A binder to this site on the phage tail tube assembly chaperone from Pediococcus acidilactici has to satisfy two kinds of chemistry at once. The largely helical surface mixes leucine, isoleucine and valine, which favor burial, with charged and polar side chains that are costly to strip of water without offering them a partner.

The target sequence is: MQMKIKSLGMKKAVKVKENIHNQNLIMETQLALLKMQDDTSDEMTMVEEIESQLKLTKQVIDFIKTILKLDDKKVKQIEEDLSFDDLADVVSEIILRFQGATDEDIEKVKEEQKKIAKENQDPLEEKSDSEKSE

The starting binder, a nanobody, is: QVQLVESGGGLVQAGGSLRLSCAASGFTLRLGTIHWYRQAPGKEREWVAAINGLNGNTHYADSVKGRFTISRDNAKNTVYLQMNSLKPEDTAVYYCNVEHYISVFQTLNYWGQGTQVTVSA

Folding the sequences together gives this model.
Amino acid sequence: MQMKIKSLGMKKAVKVKENIHNQNLIMETQLALLKMQDDTSDEMTMVEEIESQLKLTKQVIDFIKTILKLDDKKVKQIEEDLSFDDLADVVSEIILRFQGATDEDIEKVKEEQKKIAKENQDPLEEKSDSEKSE
Amino acid sequence: QVQLVESGGGLVQAGGSLRLSCAASGFTLRLGTIHWYRQAPGKEREWVAAINGLNGNTHYADSVKGRFTISRDNAKNTVYLQMNSLKPEDTAVYYCNVEHYISVFQTLNYWGQGTQVTVSA
């Protein structure tokens, strides 16, 4: 399949083979992201948390570089310009596109993401609970 | 305004067939995994079948394999459950559920109101 991630400033699409190697890279990266979210356990020391975050960030960047065939210049730009949340959004888009999502599908998902983020930041909708008399 | 509406339930004799529909409005089924669940009176809700909206991959509970077929029509924003060789034990309220993908970390779950299926001996 051809894949182009606009948020990374890609000018050309790259061929991403629908093979077991790429499927495993995607699943391993998704698993690592989910494990970190679950492993915000009370049992980790601050040192362990920092080490785990650094390792995860490297893994995610290495995944994006490998799957999209990015050069070192683009990787450096990513490290300088993007937050970890931006990287997670890139992984989310890669997962969808690997499953067959179109540009239109991705735009719809991004619109839904913005709507959810805005609703979480708008306390009037949550504070204006008119069912006080329940 | 997200809405899921099931239809196609009814009364049928054992060995008969029904086709259930789940129509979505306010979001695109293509961006989710769509499930059918069922709940008989006095029983826990039971998973029946699933379809991925993007790649079309299907999965079935052992109790319905070979008899039920889940399918999608993305142009109509609708998922179907074709139920063949129906048995009295298939009697239940059938629910459509959508796991709507938002990100690698988050899905939203939407449920329909249910449609009754009754299979007489």
């Amino acid at each position: 399949m051809q894949m182009k991630i606009k948020s990374l400033g890609m000018k050309k699409a790259v061929k991403v083979k629908e093979n077991i190697h790429n499927q495993n890279l995607i699943m391993e990266t998704q698993l690592a992201l989910l494990k970190m979210q679950d492993d915000t356990s009370d049992e980790m020391t601050m040192v362990e948390e920092i080490e785990s975050q650094l390792k995860l960030t490297k893994q995610v960047i290495d995944f994006i570089k490998t799957i999209l065939k990015l050069d070192d210049k683009k990787v450096k730009q990513i490290e300088e310009d993007l937050s970890f949340d931006d990287l997670a959004d890139v992984v989310s888009e890669i997962i969808l596109r690997f499953q067959g999502a179109t540009d239109e599908d991705i735009e719809k998902v991004k619109e839904e993401q913005k709507k959810i983020a805005k609703e979480n930041q708008d306390p009037l909708e949550e504070k204006s609970d008119s069912e006080k008399s329940e | 305004q997200v809405q899921l509406v099931e239809s196609g339930g009814g009364l049928v004799q054992a060995g008969g067939s029904l086709r259930l529909s789940c129509a979505a409005s306010g979001f695109t089924l293509r961006l989710g995994t769509i499930h059918w669940y069922r709940q008989a009176p006095g029983k826990e809700r039971e998973w029946v079948a699933a379809i991925n909206g993007l790649n079309g991959n299907t999965h079935y509970a052992d109790s319905v394999k070979g008899r039920f077929t889940i399918s999608r029509d993305n142009a109509k924003n609708t998922v179907y459950l074709q139920m063949n060789s129906l048995k009295p034990e298939d009697t239940a309220v059938y629910y459509c559920n959508v796991e709507h993908y938002i990100s690698v970390f988050q899905t939203l779950n939407y449920w329909g109101q249910g449609t009754q299926v009754t299979v007489s001996a």

None of these binders has been made or assayed, so every structure and every effect on binding is a prediction. Residues are numbered sequentially along each chain, not by an antibody scheme. Each mutant is built from, and compared with, the best design so far, called the parent.

At the start, the binder's CDR1 loop meets target Asp105 and Val109 through Arg30 and Leu31. In CDR2, Leu54 rests on target Gln99 and Ala101. CDR3 lays Tyr101, Val104 and Phe105 against the helices carrying target Leu33, Ser92 and Leu96, while its Ile102 and Leu108 reach target Ile116.

According to the structural model, changing Arg30 to Phe and Leu31 to Phe in CDR1 greatly decreases binding. In the parent, Arg30 forms a salt bridge with target Asp105 and a hydrogen bond to the backbone of target Gly100, while Leu31 lies against target Asp105 and Val109. The mutant cannot be placed reliably, so its contacts are unknown. Phenylalanine cannot replace arginine's polar bonds, a plausible cause, though crowding at position 31 could also contribute.

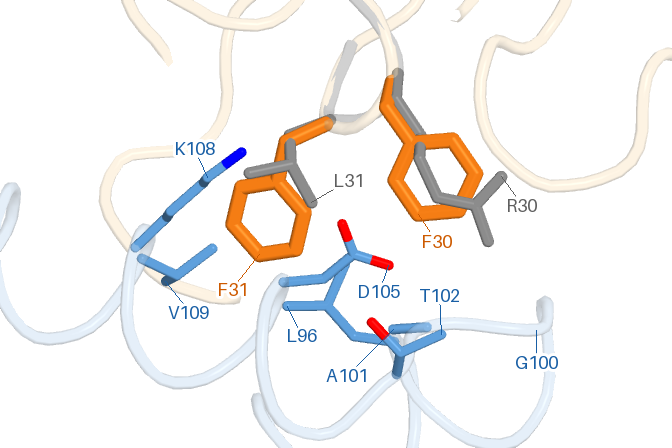
Arg30 to Phe and Leu31 to Phe are overlaid on the parent's pose near target Gly100, Asp105 and Val109, with old side chains gray, new ones orange and target residues blue. Here and below, any dashes link polar atoms that lie close in one sampled model; only those that persist from model to model count as bonds in the text.

With Tyr101 to Leu and Val104 to Leu in CDR3, the binder is predicted to underperform the parent. Leu101 keeps contact with target Leu96 but lacks tyrosine's hydrogen bond to the backbone of target Ser92. Leu104 exchanges target Leu33 and Ile95 for Val91 and Ser92, and loses its own backbone bond to Ser92. The pose shifts, and new contacts near target Glu112 and Ile116 apparently fail to compensate. Both residues remain nonpolar, yet their shapes fit differently.

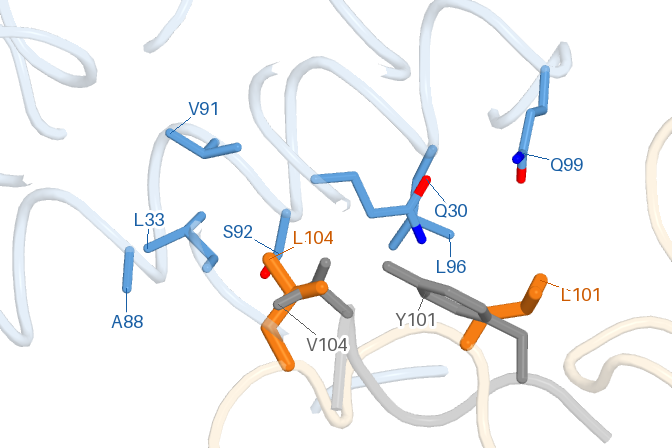
Tyr101 to Leu and Val104 to Leu are shown with target Gln30, Leu33, Val91, Ser92 and Leu96.

As long as Leu31 to Ala is included, the binder is expected to bind less well than the parent. Leucine covers target Asp105 and Val109, whereas alanine only grazes Val109. This lone CDR1 edit suggests that the position needs enough hydrocarbon to span the gap to the helix.

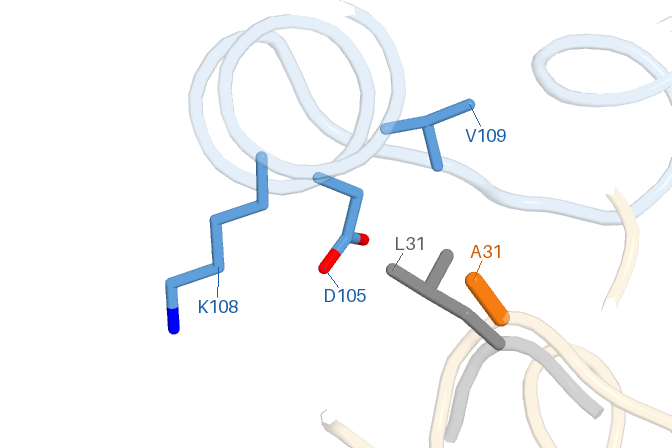
Leu31 to Ala is shown with target Asp105, Lys108 and Val109.

Given Leu31 to Gln in CDR1 and Phe105 to Tyr in CDR3, predicted binding drops. Gln31 retains target Val109 and gains a hydrogen bond to target Glu112, but leaves target Asp105, against which binder Arg30 also stops packing. Tyr105 has the same target neighbors as phenylalanine: Leu33, Gln37 and Ala88. Both edits add polar groups, whose loss of surrounding water may cost more than the new bond repays.

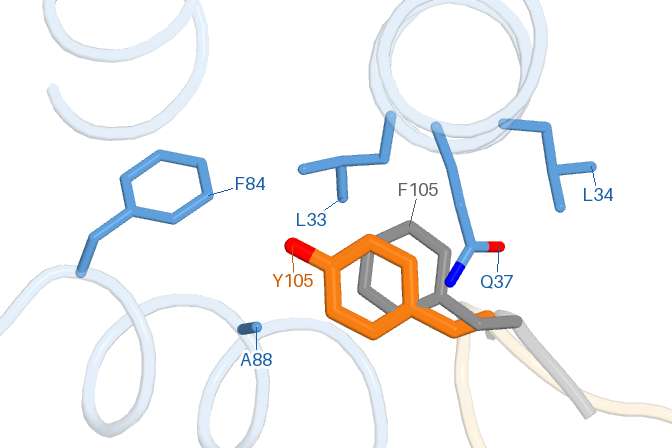
Phe105 to Tyr is shown with target Leu33, Gln37 and Ala88.

The next mutant carries Thr28 to Trp in CDR1, and the computed verdict is an improved binder. Threonine scarcely reaches target Lys108, but tryptophan settles against it, and binder Val104 adds packing on target Ser92. A broad aromatic ring suits lysine because it can cover the hydrocarbon stem and interact favorably with the charge. That probably explains the gain, and Trp28 is carried into the new parent.

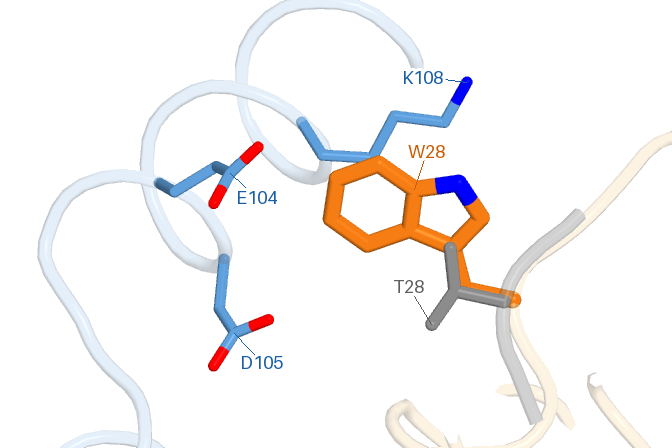
Thr28 to Trp is shown with target Glu104, Asp105 and Lys108.

After Arg30 to Thr in CDR1 and Leu54 to Val in CDR2, the predicted affinity is much lower. Threonine is uncharged and cannot reproduce the salt bridge to target Asp105. Valine has less reach than the leucine that lies across target Leu96, Gln99 and Ala101. No trustworthy pose emerges, as with the earlier mutant lacking Arg30, although in both cases a second edit may share the blame.

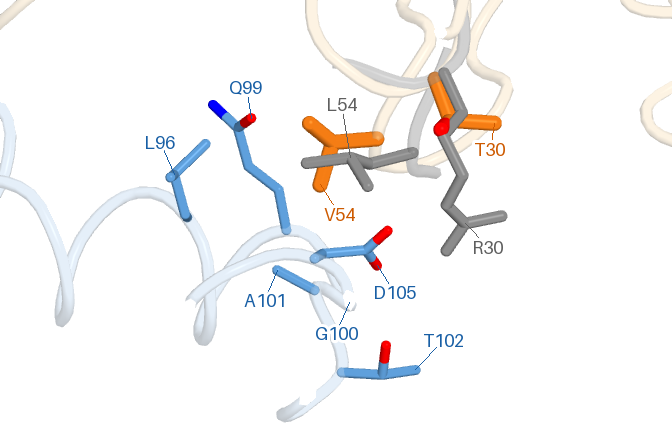
Arg30 to Thr and Leu54 to Val are overlaid on the parent's pose near target Leu96, Gln99, Ala101 and Asp105.

In the model, Phe105 to Met together with Leu108 to Phe, both in CDR3, decreases binding. Met105 keeps the old target contacts and adds Phe84 and a backbone hydrogen bond to Gln37. Phe108 presses on target Ile116, which leucine only brushes in this parent. Elsewhere, however, binder Tyr101 loses its bond to target Ser92, and binder Leu31 leaves target Lys108. Local gains may be paid for across the interface.

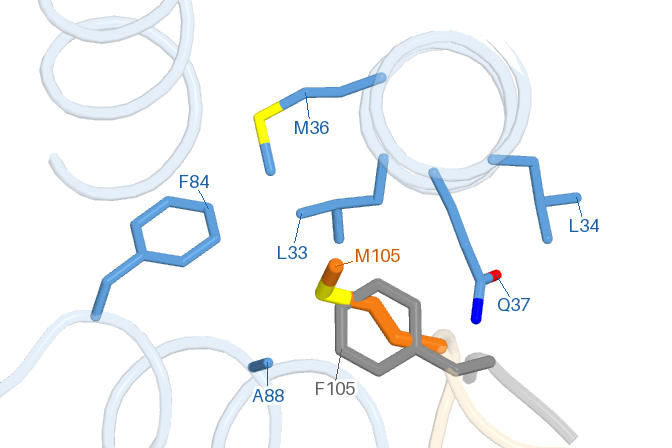
Phe105 to Met is shown with target Leu33, Gln37, Phe84 and Ala88.

Assessed with Asn109 to Trp in CDR3, the binder falls behind the parent in predicted binding. Neither side chain makes lasting contact with the target. The pose nevertheless moves, forming some contacts while breaking the bond from binder Tyr101 to target Ser92 and the packing of binder Val104 on target Gln30. The effect seems indirect, perhaps a bulky ring reshaping the loop.

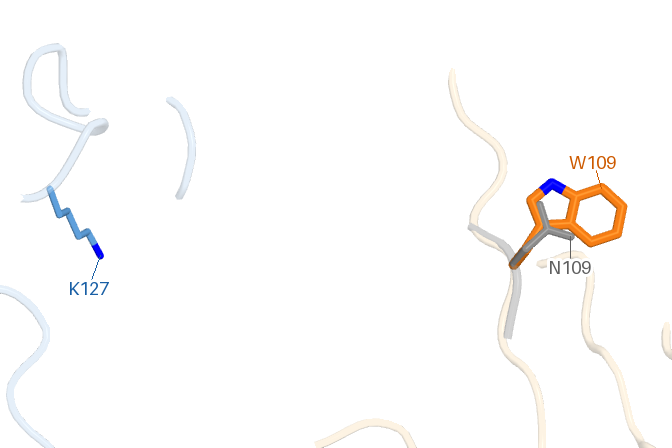
Asn109 to Trp is shown with target Lys127.

With Tyr101 to Leu as its only edit, the binder is expected to trail the parent. The tyrosine covers target Ser92, Ile95 and Leu96 and bonds to the Ser92 backbone, while leucine only skims target Ile95 and Val109. Nearby binder Val104 trades target Gln30 and Ile95 for Ala88 and Val91. This edit removes both a ring and a hydroxyl, so either could matter.

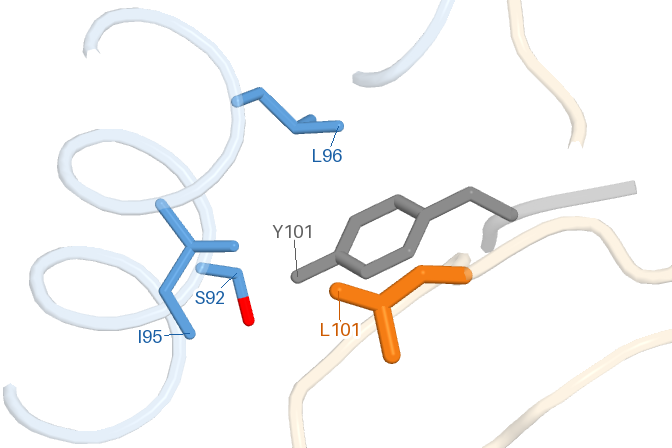
Tyr101 to Leu is shown with target Ser92, Ile95 and Leu96.

Modelled binding, given Leu54 to Pro in CDR2, drops sharply. Proline keeps target Gln99 but gives up Leu96 and Ala101, and binder Leu31, Tyr101 and Val104 lose contacts too. Proline both shortens the side chain and constrains the backbone. Taken with the valine mutant, this suggests that leucine's reach helps seat the whole binder.

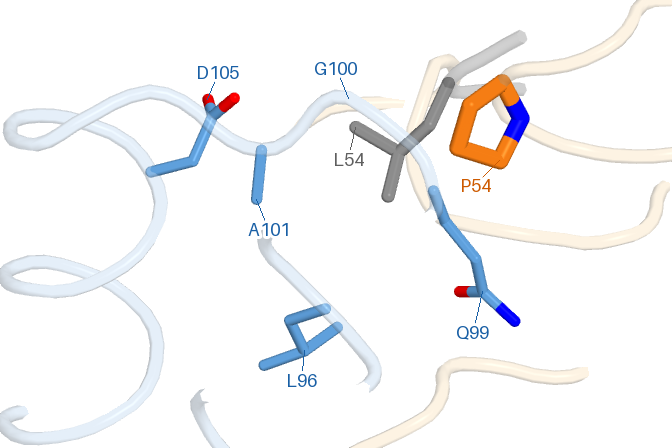
Leu54 to Pro is shown with target Leu96, Gln99 and Ala101.

For the mutant combining Tyr101 to Phe and Gln106 to Leu in CDR3, the prediction is a stronger binder. Phe101 forfeits the hydrogen bond yet still covers target Ser92, Ile95 and Leu96. Leu106 makes a nonpolar contact with target Ile116, which glutamine hardly meets. The hydroxyl therefore looks dispensable, at least in this pairing, and the ring more important. Neither edit can claim the gain alone, and both pass into the new parent.

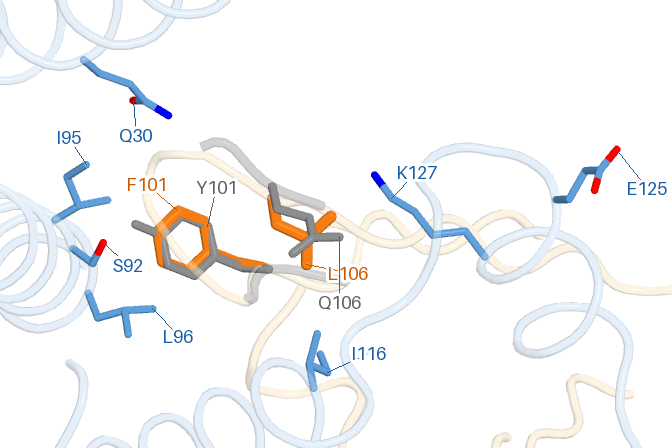
Tyr101 to Phe and Gln106 to Leu are shown with target Ser92, Ile95, Leu96 and Ile116.

After Phe101 to Tyr and Leu108 to Phe in CDR3, the computed affinity is lower. The restored tyrosine sits on target Ser92 and Leu96, but misses Ile95 and does not recover its hydrogen bond. Phe108 again reaches target Ile116 in a mutant that loses ground. An unpartnered hydroxyl or the extra bulk at 108 could be responsible.

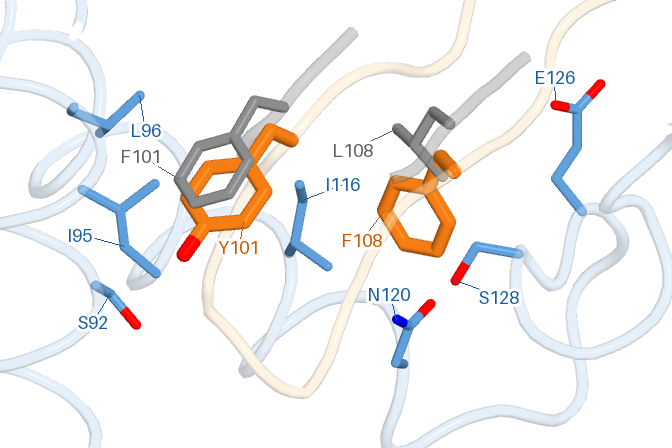
Phe101 to Tyr and Leu108 to Phe are shown with target Ser92, Ile95, Leu96 and Ile116.

The structural model indicates that Leu31 to Ile in CDR1, with Phe105 to Ile in CDR3, increases binding. Ile31 preserves the contacts with target Asp105 and Val109. Ile105 keeps target Leu33 and Gln37 and swaps Ala88 for Leu34, while binder Val104 gains a backbone hydrogen bond to target Gln30. The compact, branched side chain may let CDR3 sit better against this helix, although the two edits are not separated. Binder Leu106 loses target Ile116, but this mutant becomes the parent, with both isoleucines.

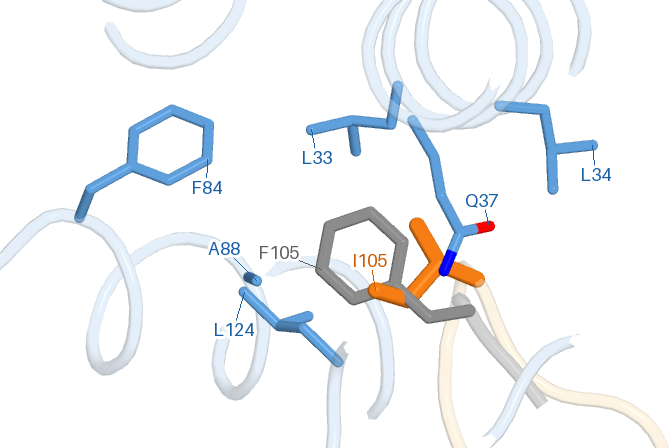
Phe105 to Ile is shown with target Leu33, Leu34, Gln37 and Ala88.

Carrying Phe101 to Ile and Leu106 to Asn in CDR3, the binder is predicted to underperform the parent badly. Ile101 has no stable hold on the target, leaving the patch at Ser92, Ile95 and Leu96. Asn106 just grazes target Gln37, where leucine had no persistent partner. The pose shifts, breaking the backbone bonds from binder Asn55 to target Gln99 and from binder Val104 to target Gln30. Like leucine before it, isoleucine seems a poor substitute for the ring at 101.

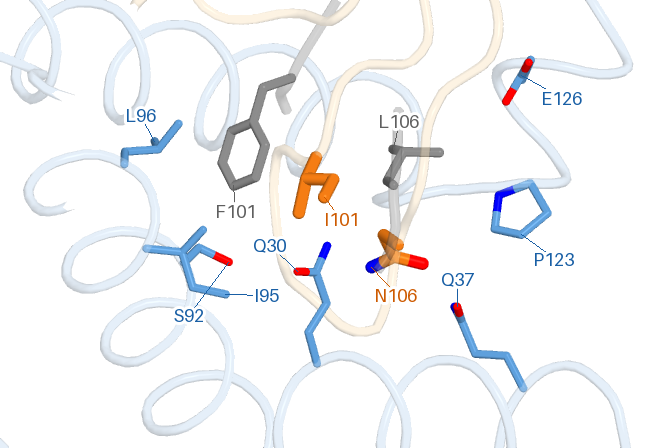
Phe101 to Ile and Leu106 to Asn are shown with target Gln37, Ser92, Ile95 and Leu96.

When Asn55 to Glu in CDR2 and Thr107 to Val in CDR3 are included, the binder is expected to fall far short of the parent. Glu55 leans on target Gln99 but loses asparagine's backbone-to-backbone hydrogen bond to it. Position 107 has no steady target contact before or after. Binder Trp28 gains hydrogen bonds, while binder Val104 loses its bond to target Gln30. Asparagine tolerates backbone angles that glutamate disfavors, so a changed loop shape is one possible cause.

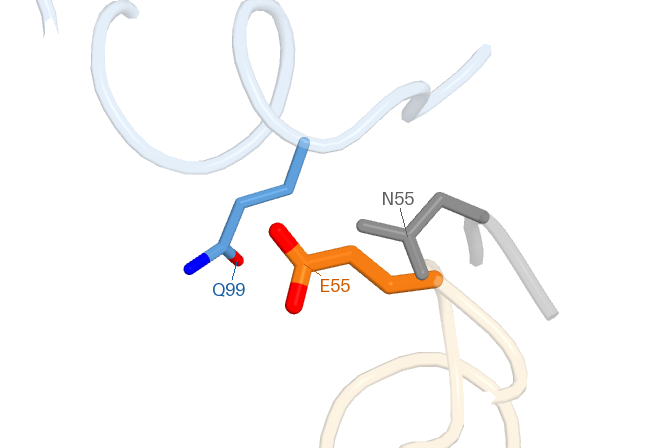
Asn55 to Glu is shown with target Gln99.

Given Phe101 to Tyr and Leu108 to Tyr in CDR3, predicted binding falls steeply. Tyr101 abandons target Ser92, Ile95 and Leu96 and only brushes target Val109. Position 108 moves from target Asp129 to Ile116. Tyrosine at 101 fits its patch in earlier designs, so the displacement may reflect the ring at 108 or the altered loop around it.

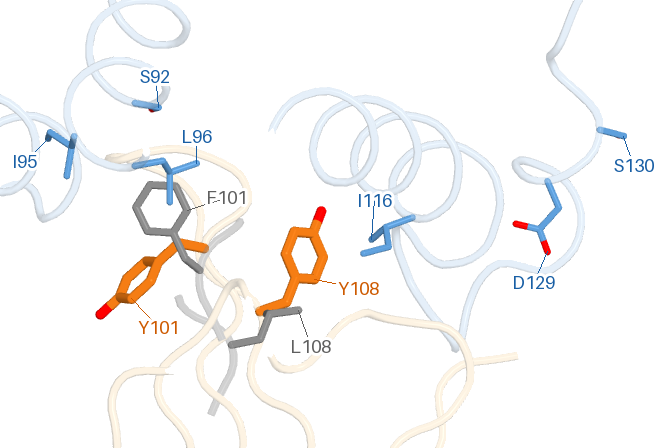
Phe101 to Tyr and Leu108 to Tyr are shown with target Ser92, Ile95, Leu96, Ile116 and Asp129.

Another mutant has Tyr110 to Phe in CDR3, and the model rates it a weaker binder. Tyrosine makes only glancing contact with target Ser133, phenylalanine makes no lasting contact, and the pose shifts. So small a change in contacts does not explain the loss.

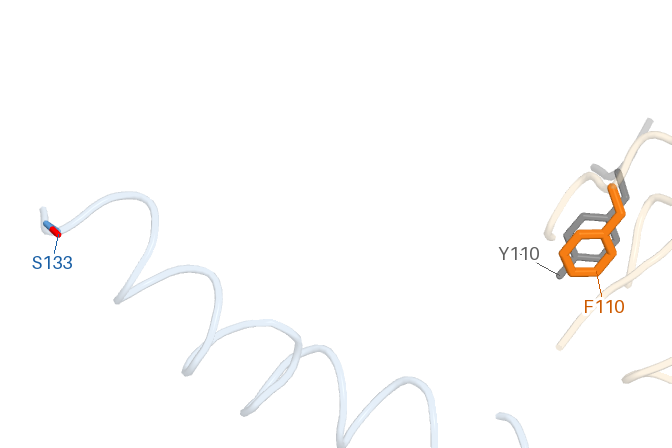
Tyr110 to Phe is shown with target Ser133.

The best design overall combines Thr28 to Trp, Leu31 to Ile, Tyr101 to Phe, Phe105 to Ile and Gln106 to Leu. It is predicted to bind far better than the starting nanobody, with a confidently modelled interface.

Its sequence is: QVQLVESGGGLVQAGGSLRLSCAASGFWLRIGTIHWYRQAPGKEREWVAAINGLNGNTHYADSVKGRFTISRDNAKNTVYLQMNSLKPEDTAVYYCNVEHFISVILTLNYWGQGTQVTVSA

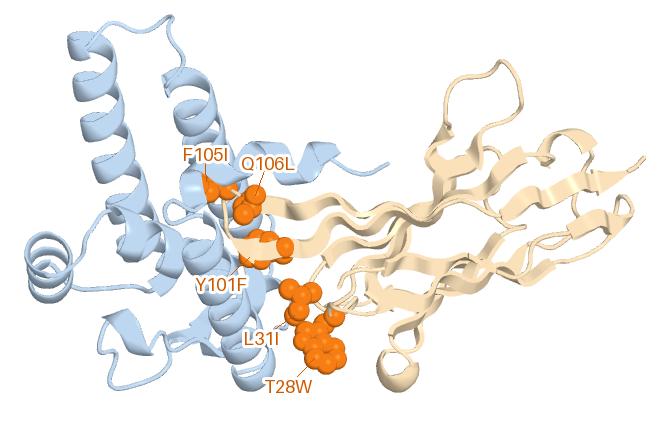
The whole final complex is shown with the target pale blue, the binder pale orange and the side chains that differ from the start as orange spheres.

For this target, the predictions favor well-fitted nonpolar side chains held in place by a salt bridge and backbone hydrogen bonds. In CDR1, that means tryptophan at 28 against target Lys108, arginine at 30 paired with target Asp105, and isoleucine or leucine at 31 over target Val109. In CDR2, they favor keeping Leu54 across target Leu96, Gln99 and Ala101, and Asn55 with its backbone bond to target Gln99.

CDR3 does best with an aromatic ring at 101, preferably phenylalanine, over target Ser92, Ile95 and Leu96. Binder Val104 nestles among target Leu33, Ala88, Val91 and Ile95 and bonds through its backbone to target Gln30 and Ser92, while Ile105 meets target Leu33, Leu34 and Gln37. Binder His100 and Ile102, never varied here, add contacts with target Glu112, Gln113 and Ile116. Leu106 is retained, but makes no steady contact in the final model.

The predictions disfavor shrinking binder position 31, putting proline at 54, replacing the ring at 101 with an aliphatic chain, and making the edits tried at 109 and 110, despite their scant contact with the target. Removing Arg30, replacing Asn55 and placing a ring at 108 also look unfavorable, though each is seen only alongside another edit. A new contact appears worthwhile only when the rest of the interface stays well seated.